# Editing a nanobody against a plant L-dopachrome isomerase

The target is an L-dopachrome isomerase from land plants: MPTLNLYTNVPVDTVVASDILKDATKAVAKIIGKPESYVMILLNGSVPIAFAGTEAPAAYGELISIGGLGPSVNGKLSSTIAEILETKLSIDCSRFYIKFYDVQRSFFGFNGSTF

The starting binder is a 125-residue nanobody: QVQLVESGGGLVQTGGSLRLSCAASGRTEDVWAIGWFRQAPGKEREFVSSIILLVDITFYANSVKGRFTISRDNAKNTVYLQMNSLKAEDTAVYYCAAFGLGRSRITRPDRYAYWGQGTQVTVSS

The site spans two target helices and a loop. The nanobody's CDR2 lies against the helix carrying Asp23, Lys26, Ala27, Lys30 and Ile31. All three CDRs reach the second helix, along the stretch from Lys76 to Thr87, and CDR3 extends to the loop at Asp92 and Cys93. Numbering is sequential along each chain, with no antibody scheme.

Every structure and every change in binding here is predicted, not measured. Each round edits the baseline, the best design up to that point.

## Round 1: Phe59Tyr/Arg105Pro

The binder's Phe59, in CDR2, rests on target Glu83, Ile84 and Thr87. Its Arg105, in CDR3, has a backbone hydrogen bond to target Glu83, a salt bridge to Asp92 and contact with Cys93.

Computed binding goes down sharply, and the starting design remains the baseline. The model cannot place this variant reliably. Proline removes a backbone NH and tyrosine adds a hydroxyl at a packed spot, so either could be responsible.

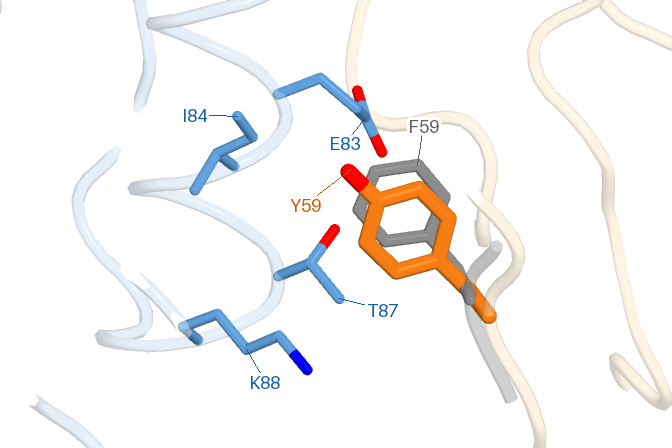
Phe59Tyr beside target Glu83, Ile84, Thr87 and Lys88, with the old side chain in gray, the new one in orange and the target's residues in blue. The close-ups each come from a single predicted structure, whose polar contacts are dashed; the discussion ignores those that don't recur across predictions.

## Round 2: Phe99Arg/Ser104Val

Both edits fall in CDR3. Phe99 has no lasting contact with the target, while Ser104 touches target Cys93.

The pair is predicted to boost binding and joins the baseline. Arg99 forms a salt bridge with target Glu83, and Val104 nestles against Ala82, Glu83 and Cys93, though the binder's Arg103 loses its backbone hydrogen bond to target Ser79. Charge pairing and fuller nonpolar packing are both plausible contributors.

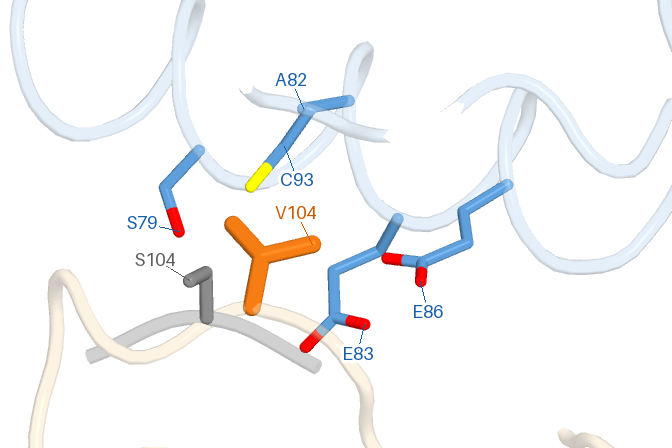
Ser104Val with target Ser79, Ala82, Glu83, Glu86 and Cys93.

## Round 3: Arg105Gly

The binder's Arg105 now makes salt bridges with target Glu86 and Asp92, plus backbone hydrogen bonds to Glu83 and Glu86.

With glycine, the nanobody is far more likely to bind, by the model, and this becomes the baseline. Gly105 keeps only the backbone bond to target Glu83, and some packing elsewhere disappears, so the contacts don't explain the gain. Glycine may allow a backbone shape or a close approach that a side chain hinders.

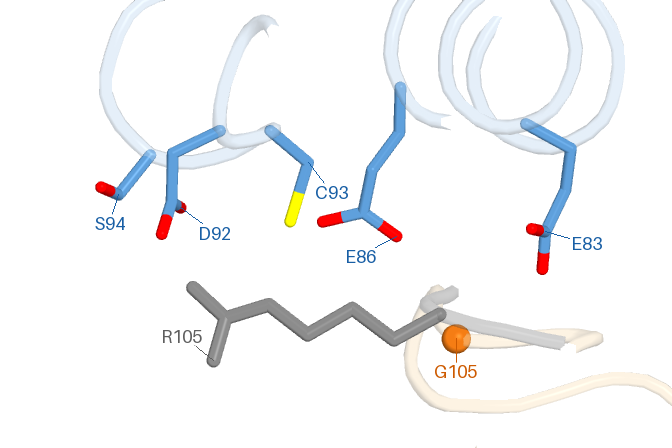
Arg105Gly with target Glu83, Glu86, Asp92, Cys93 and Ser94.

## Round 4: Thr107Tyr

Thr107, in CDR3, only grazes target Thr87.

The edit is predicted to be harmless but no real gain, so the baseline keeps threonine. Tyr107 lies against target Glu86 and hydrogen bonds to it, while the binder's Arg99 loses its salt bridge to target Glu83. These changes may roughly cancel.

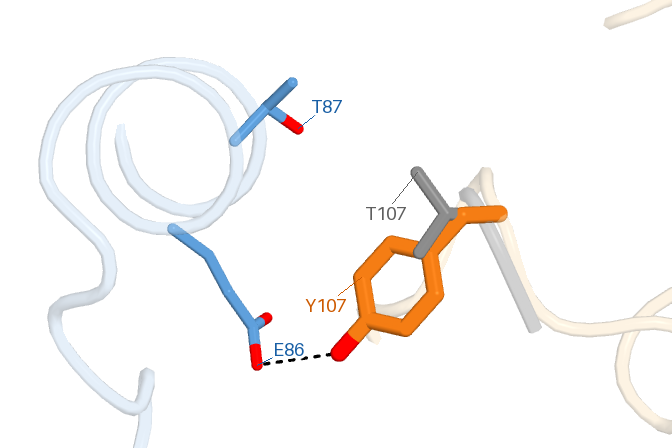
Thr107Tyr with target Glu86 and Thr87.

## Round 5: Ile52Thr/Ile106Val

Ile52, in CDR2, brushes target Thr80. Ile106, in CDR3, sits on target Glu83 and makes a backbone hydrogen bond to it.

These edits are expected to hurt, and neither is kept. Thr52 meets target Glu83, while Val106 moves its backbone bond to Glu86 and its packing to Thr87. The binder's Ile57 lets go of target Asp23 and Ala27, suggesting that the smaller side chains let the nanobody settle differently.

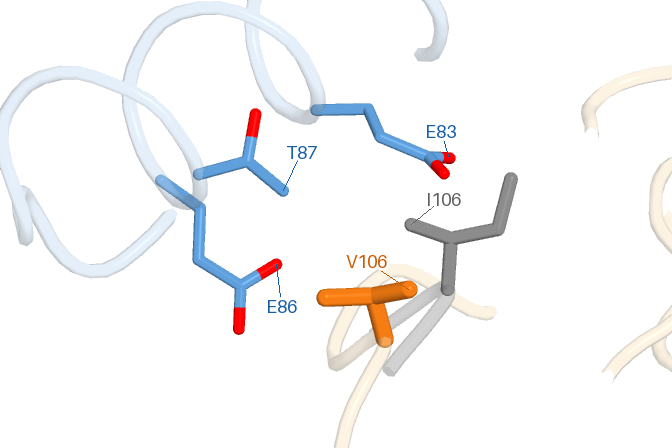
Ile106Val with target Glu83, Glu86 and Thr87.

## Round 6: Trp32Ser/Arg103His

Trp32, in CDR1, leans on target Glu83 in the baseline, and Arg103, in CDR3, just reaches the same residue.

Computed binding goes down, and the baseline stands. Ser32 makes no consistent contact, and His103 stays as marginal as the arginine was. The loss could come from removing a broad aromatic surface, or from removing a positive charge near an acidic helix.

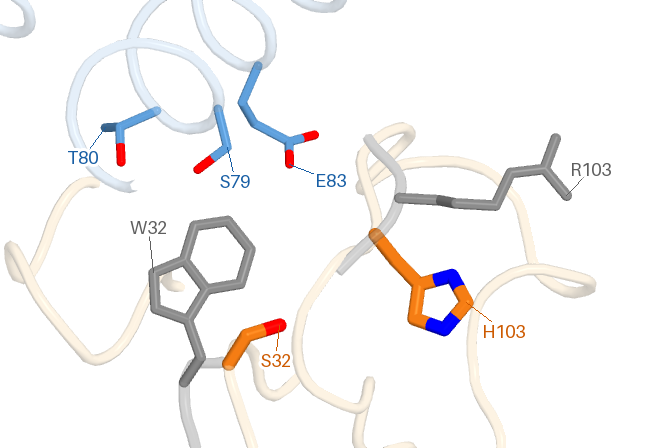
Trp32Ser/Arg103His with target Ser79, Thr80 and Glu83.

## Round 7: Ile106Glu

This edit changes only the binder's Ile106, which holds target Glu83 through both side-chain packing and a backbone hydrogen bond.

Glutamate is predicted to diminish binding, so isoleucine stays. Glu106 preserves both interactions but puts its negative charge close to that of target Glu83. Repulsion is the likely cost.

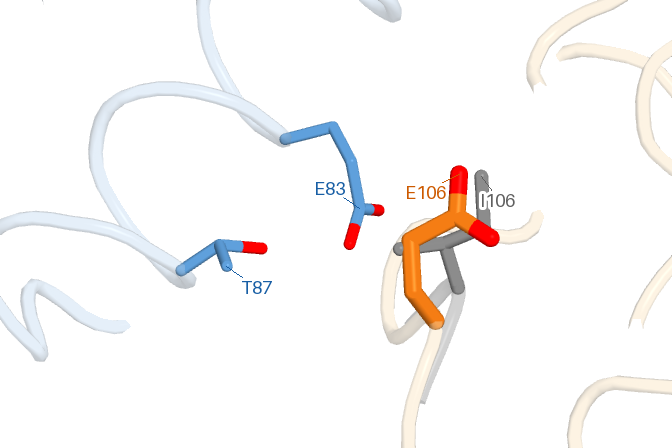
Ile106Glu with target Glu83 and Thr87.

## Round 8: Phe59Arg/Val104Lys

The binder's Phe59 covers target Glu83 and Thr87, and its Val104 fits against target Ala82, Glu83 and Cys93.

The variant is much less likely to bind, by the model, and is dropped. Arg59 gains a salt bridge to target Glu83 and still touches Thr87, but the binder's Arg99 loses its own bridge. Lys104 hardly reaches target Cys93. Positive charge appears to be a poor trade for nonpolar fit at one or both positions.

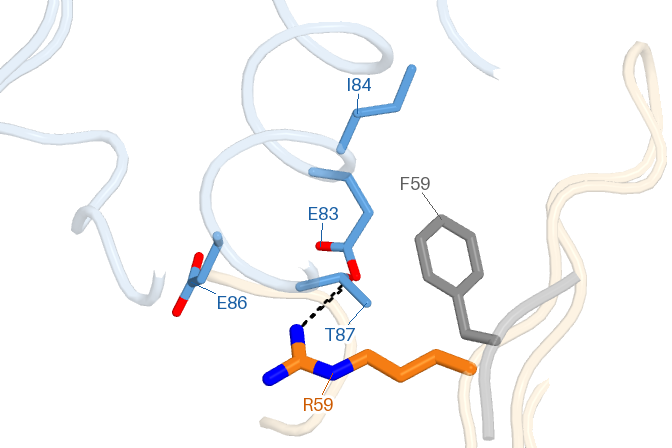
Phe59Arg with target Glu83, Ile84, Glu86 and Thr87.

## Round 9: Val104Tyr/Gly105Tyr

Two CDR3 neighbors become aromatic: Val104, which contacts target Ala82, Glu83 and Cys93, and Gly105, whose backbone bonds to target Glu83.

The pair is predicted to be very harmful and is not kept. Tyr104 touches target Ser79, Ala82 and Cys93. Tyr105 spreads over Glu86, Asp92 and Cys93 and hydrogen bonds to Asp92. Neither holds Glu83 any longer, so the rings may push the loop out of position.

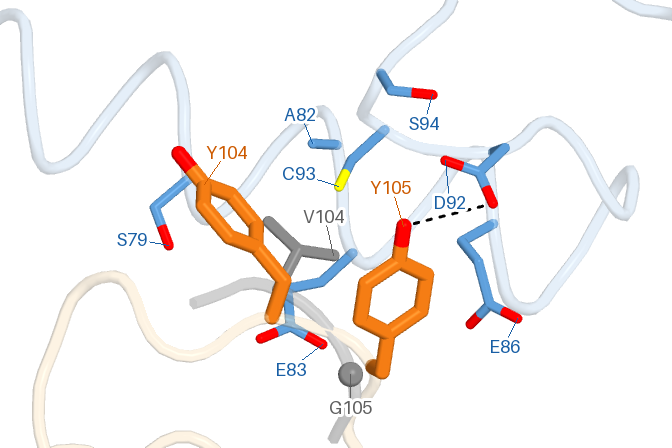
Val104Tyr/Gly105Tyr with target Ser79, Ala82, Glu83, Glu86, Asp92 and Cys93.

## Round 10: Ile57Asn/Ile106Arg

Ile57, in CDR2, lies against target Asp23 and Ala27. The binder's Ile106 supplies packing and a backbone bond at target Glu83.

Computed binding goes down steeply, leaving the baseline unchanged. No trustworthy bound structure emerges. Both edits replace a hydrophobic side chain with a polar one, which may undermine packing on either helix.

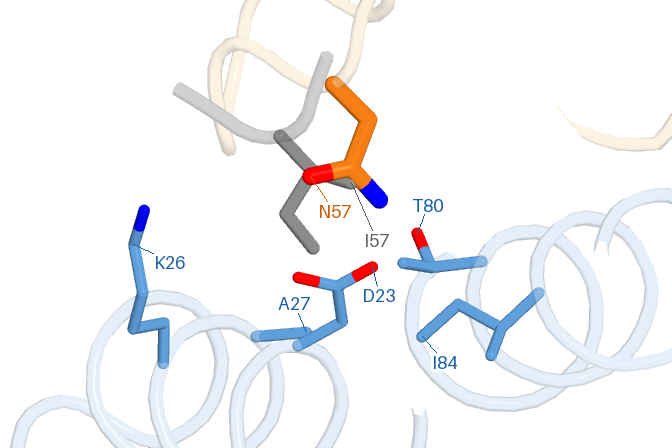
Ile57Asn with target Asp23, Lys26, Ala27, Thr80 and Ile84.

## Round 11: Ile52Arg/Phe59Tyr

Within CDR2, Ile52 makes glancing contact with target Thr80, and Phe59 rests on target Glu83 and Thr87.

The combination is expected to hurt badly and is discarded. The model finds no dependable way to seat it. Tyr59 also featured in round 1, which casts suspicion on its hydroxyl, but a long, charged Arg52 could be disruptive by itself.

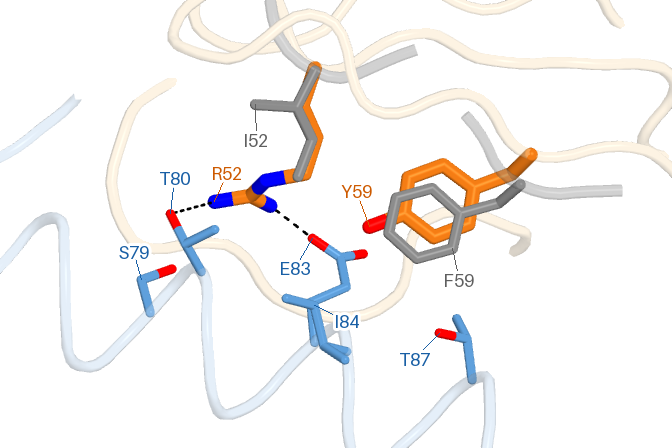
Ile52Arg/Phe59Tyr with target Ser79, Thr80, Glu83, Ile84 and Thr87.

## Round 12: Val55Thr/Gly105Arg

Val55, in CDR2, sits among target Ala27, Lys30 and Ile31. The binder's Gly105, with its backbone bond to target Glu83, reverts to arginine.

The edits are predicted to diminish binding greatly, and neither carries forward. Thr55 retains only target Ile31. Arg105 regains its salt bridge to Asp92, but the backbone bonds from binder positions 105 and 106 to target Glu83 vanish, as does the one from binder Asp56 to target Lys26. Round 3 implicates the arginine, and the more polar threonine may add to the loss.

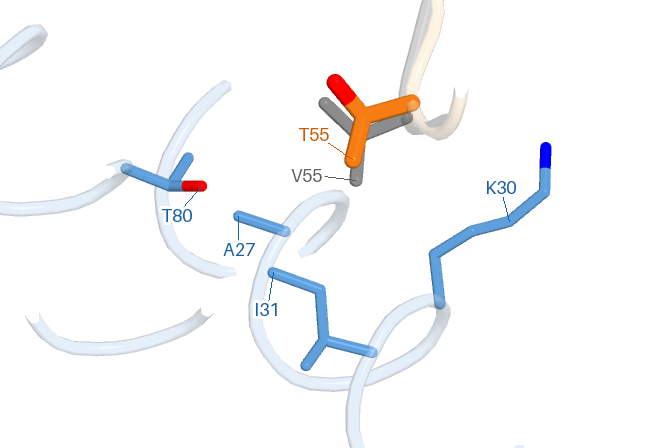
Val55Thr with target Ala27, Lys30, Ile31 and Thr80.

## Round 13: Val55Tyr/Val104Lys

The binder's Val55 contacts target Ala27, Lys30 and Ile31, while its Val104 contacts target Ala82, Glu83 and Cys93.

By the model, this nanobody is far less likely to bind, so both valines stay. Its placement is too uncertain to show contacts. Tyrosine may be too large for its patch, and lysine too long and charged for the other.

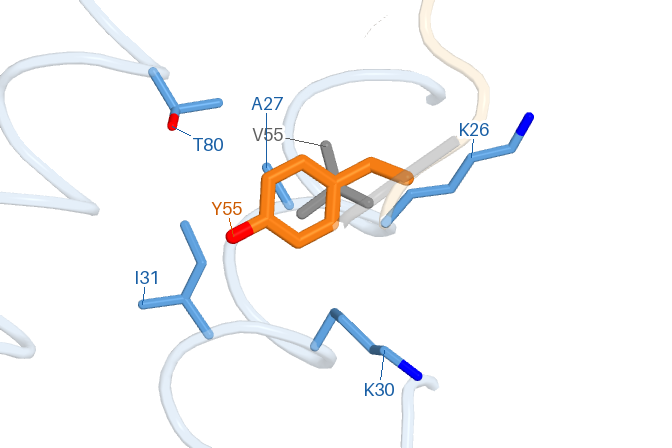
Val55Tyr with target Lys26, Ala27, Lys30, Ile31 and Thr80.

## Round 14: Leu54Val/Gly105Ser

Leu54, in CDR2, skims target Lys30, Ile31 and Lys76. The binder's Gly105 meets target Glu83 through its backbone.

Computed binding goes down a long way, and the baseline holds. Val54 only brushes target Lys30. Ser105 keeps the Glu83 bond and adds hydrogen bonds to Glu86, so the contacts offer little explanation. Even a small side chain may disturb the loop at 105, though the shorter Val54 could share the blame.

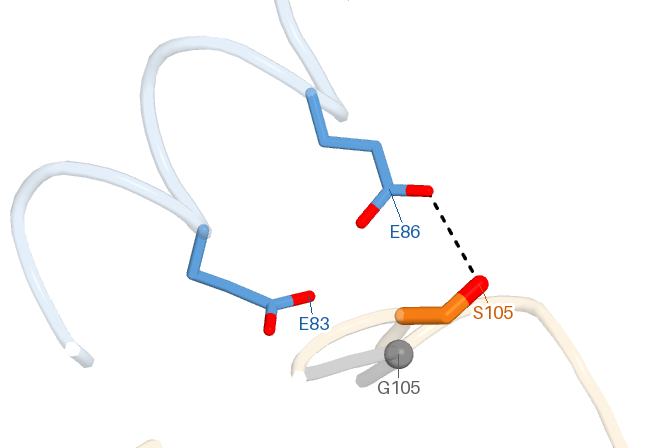
Gly105Ser with target Glu83 and Glu86.

## Round 15: Ile57Val/Gly105Leu

The binder's Ile57 touches target Asp23 and Ala27, and its Gly105 is backbone-bonded to target Glu83.

This pair is predicted to be strongly harmful and is set aside. Val57 no longer reaches target Ala27, and Leu105 lies on Glu86. Binder positions 105 and 106 lose their backbone bonds to target Glu83, and binder Val104 leaves target Ala82 and Cys93. Leucine may be prying CDR3 away.

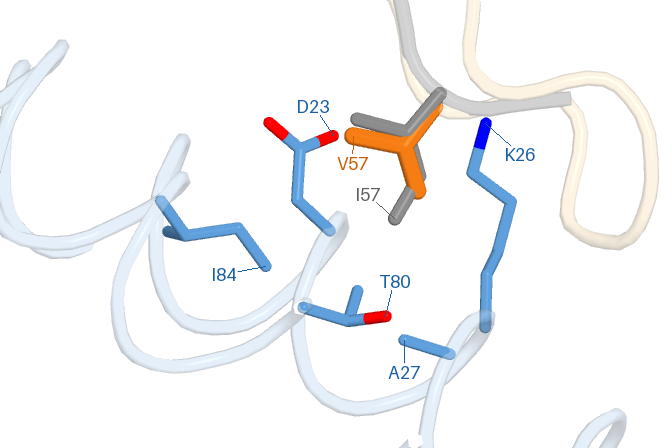
Ile57Val with target Asp23, Lys26, Ala27, Thr80 and Ile84.

## Round 16: Leu54Tyr/Leu101Tyr

Both binder leucines make only light contact: Leu54 with target Lys30, Ile31 and Lys76, and Leu101, in CDR3, with target Lys76 and Ser79.

Computed binding stays about level, and the baseline keeps its leucines. Tyr54 settles on target Lys30 and Ile31, and Tyr101 on Gly75 and Lys76, while the binder's Phe59 slips off target Glu83. There seems to be room for rings here, though this pair brings no net gain.

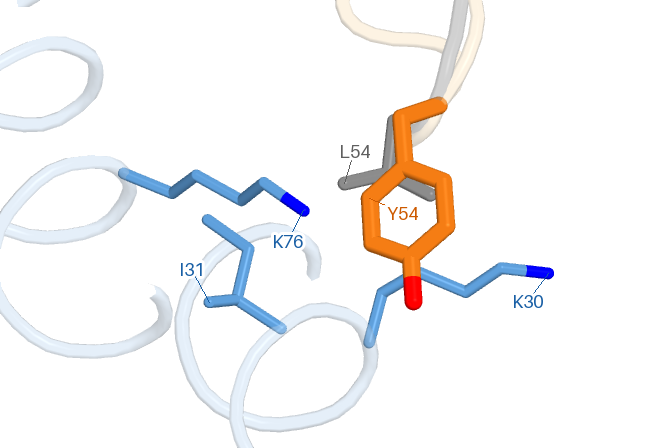
Leu54Tyr with target Lys30, Ile31 and Lys76.

## Round 17: Gly105Glu

The binder's Gly105, backbone-bonded to target Glu83, is the only residue changed.

Glutamate is expected to hurt severely, so glycine remains. Glu105 shifts the backbone bond to target Glu86 and brings its charge close to Glu86 and Asp92. Repulsion probably contributes, but positive arginine also fares far worse than glycine, which suggests that having a side chain at all is costly.

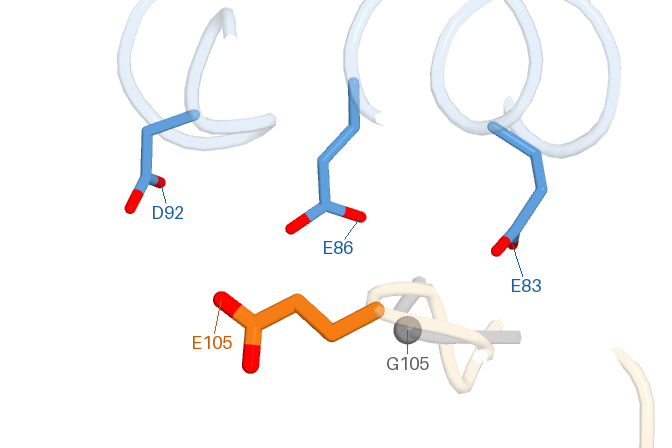
Gly105Glu with target Glu83, Glu86 and Asp92.

## Round 18: Leu101Phe/Thr107Tyr

In CDR3, Leu101 grazes target Lys76 and Ser79, and Thr107 grazes target Thr87.

The pair is predicted to be helpful and enters the baseline. Phe101 lies fully against target Lys76 and Ser79. Tyr107 covers Glu86 and Thr87 and hydrogen bonds to Glu86, while the binder's Arg99 again loses its salt bridge. Since Thr107Tyr alone made little difference in round 4, Phe101 probably supplies the gain, by itself or together with the tyrosine. Its ring may suit the nonpolar stem of the target's lysine.

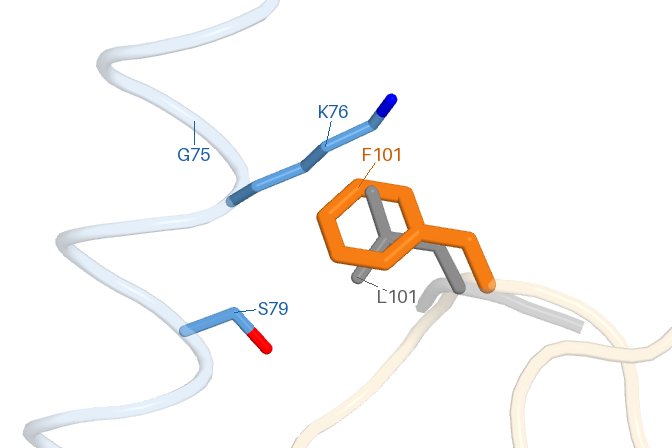
Leu101Phe with target Gly75, Lys76 and Ser79.

## What this target wants from a binder

The best design overall carries Phe99Arg/Leu101Phe/Ser104Val/Arg105Gly/Thr107Tyr, all in CDR3. It has a confidently modelled interface and is predicted to bind far better than the start.

Its sequence is: QVQLVESGGGLVQTGGSLRLSCAASGRTEDVWAIGWFRQAPGKEREFVSSIILLVDITFYANSVKGRFTISRDNAKNTVYLQMNSLKAEDTAVYYCAARGFGRVGIYRPDRYAYWGQGTQVTVSS

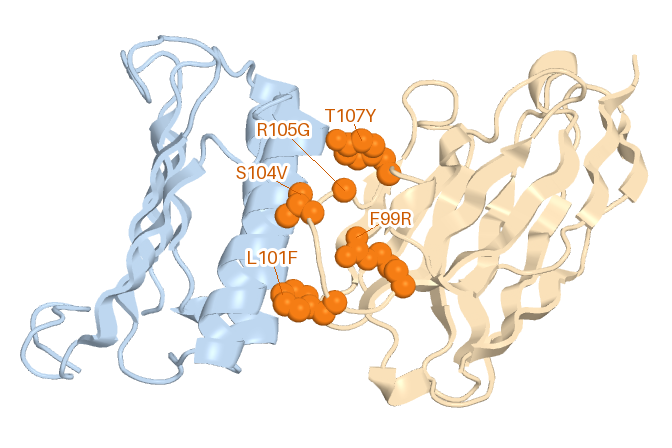
The final complex, with the target in pale blue, the binder in pale orange and the side chains that differ from the start as orange spheres.

The predictions favor a close, largely nonpolar fit, despite the site's many charges. In CDR2, that means Val55 against target Ala27, Lys30 and Ile31, Ile57 against Asp23 and Ala27, and Phe59 over Glu83 and Thr87. The binder's Asp56 adds a backbone bond to target Lys26.

In CDR3, they favor compact Val104 beside target Ala82 and Cys93, glycine at 105 and hydrophobic Ile106, with the last two backbone-bonded to target Glu83. Glycine is the clearest preference. Aromatic rings flank this core: the binder's Trp32 and Phe101 meet target Lys76, and its Tyr107 meets target Glu86 and Thr87. Arg99 remains in the binder, but without its salt bridge its value is uncertain.

The predictions argue against a side chain at binder position 105 and against negative charge at 105 or 106. They also discourage resizing or adding polarity at 55, 57, 59 and 104, although that evidence comes from paired edits. Around target Glu83, Glu86 and Asp92, an extra salt bridge or hydrogen bond is no guarantee of better computed binding, and preserving the fit of the CDR3 backbone appears to matter more.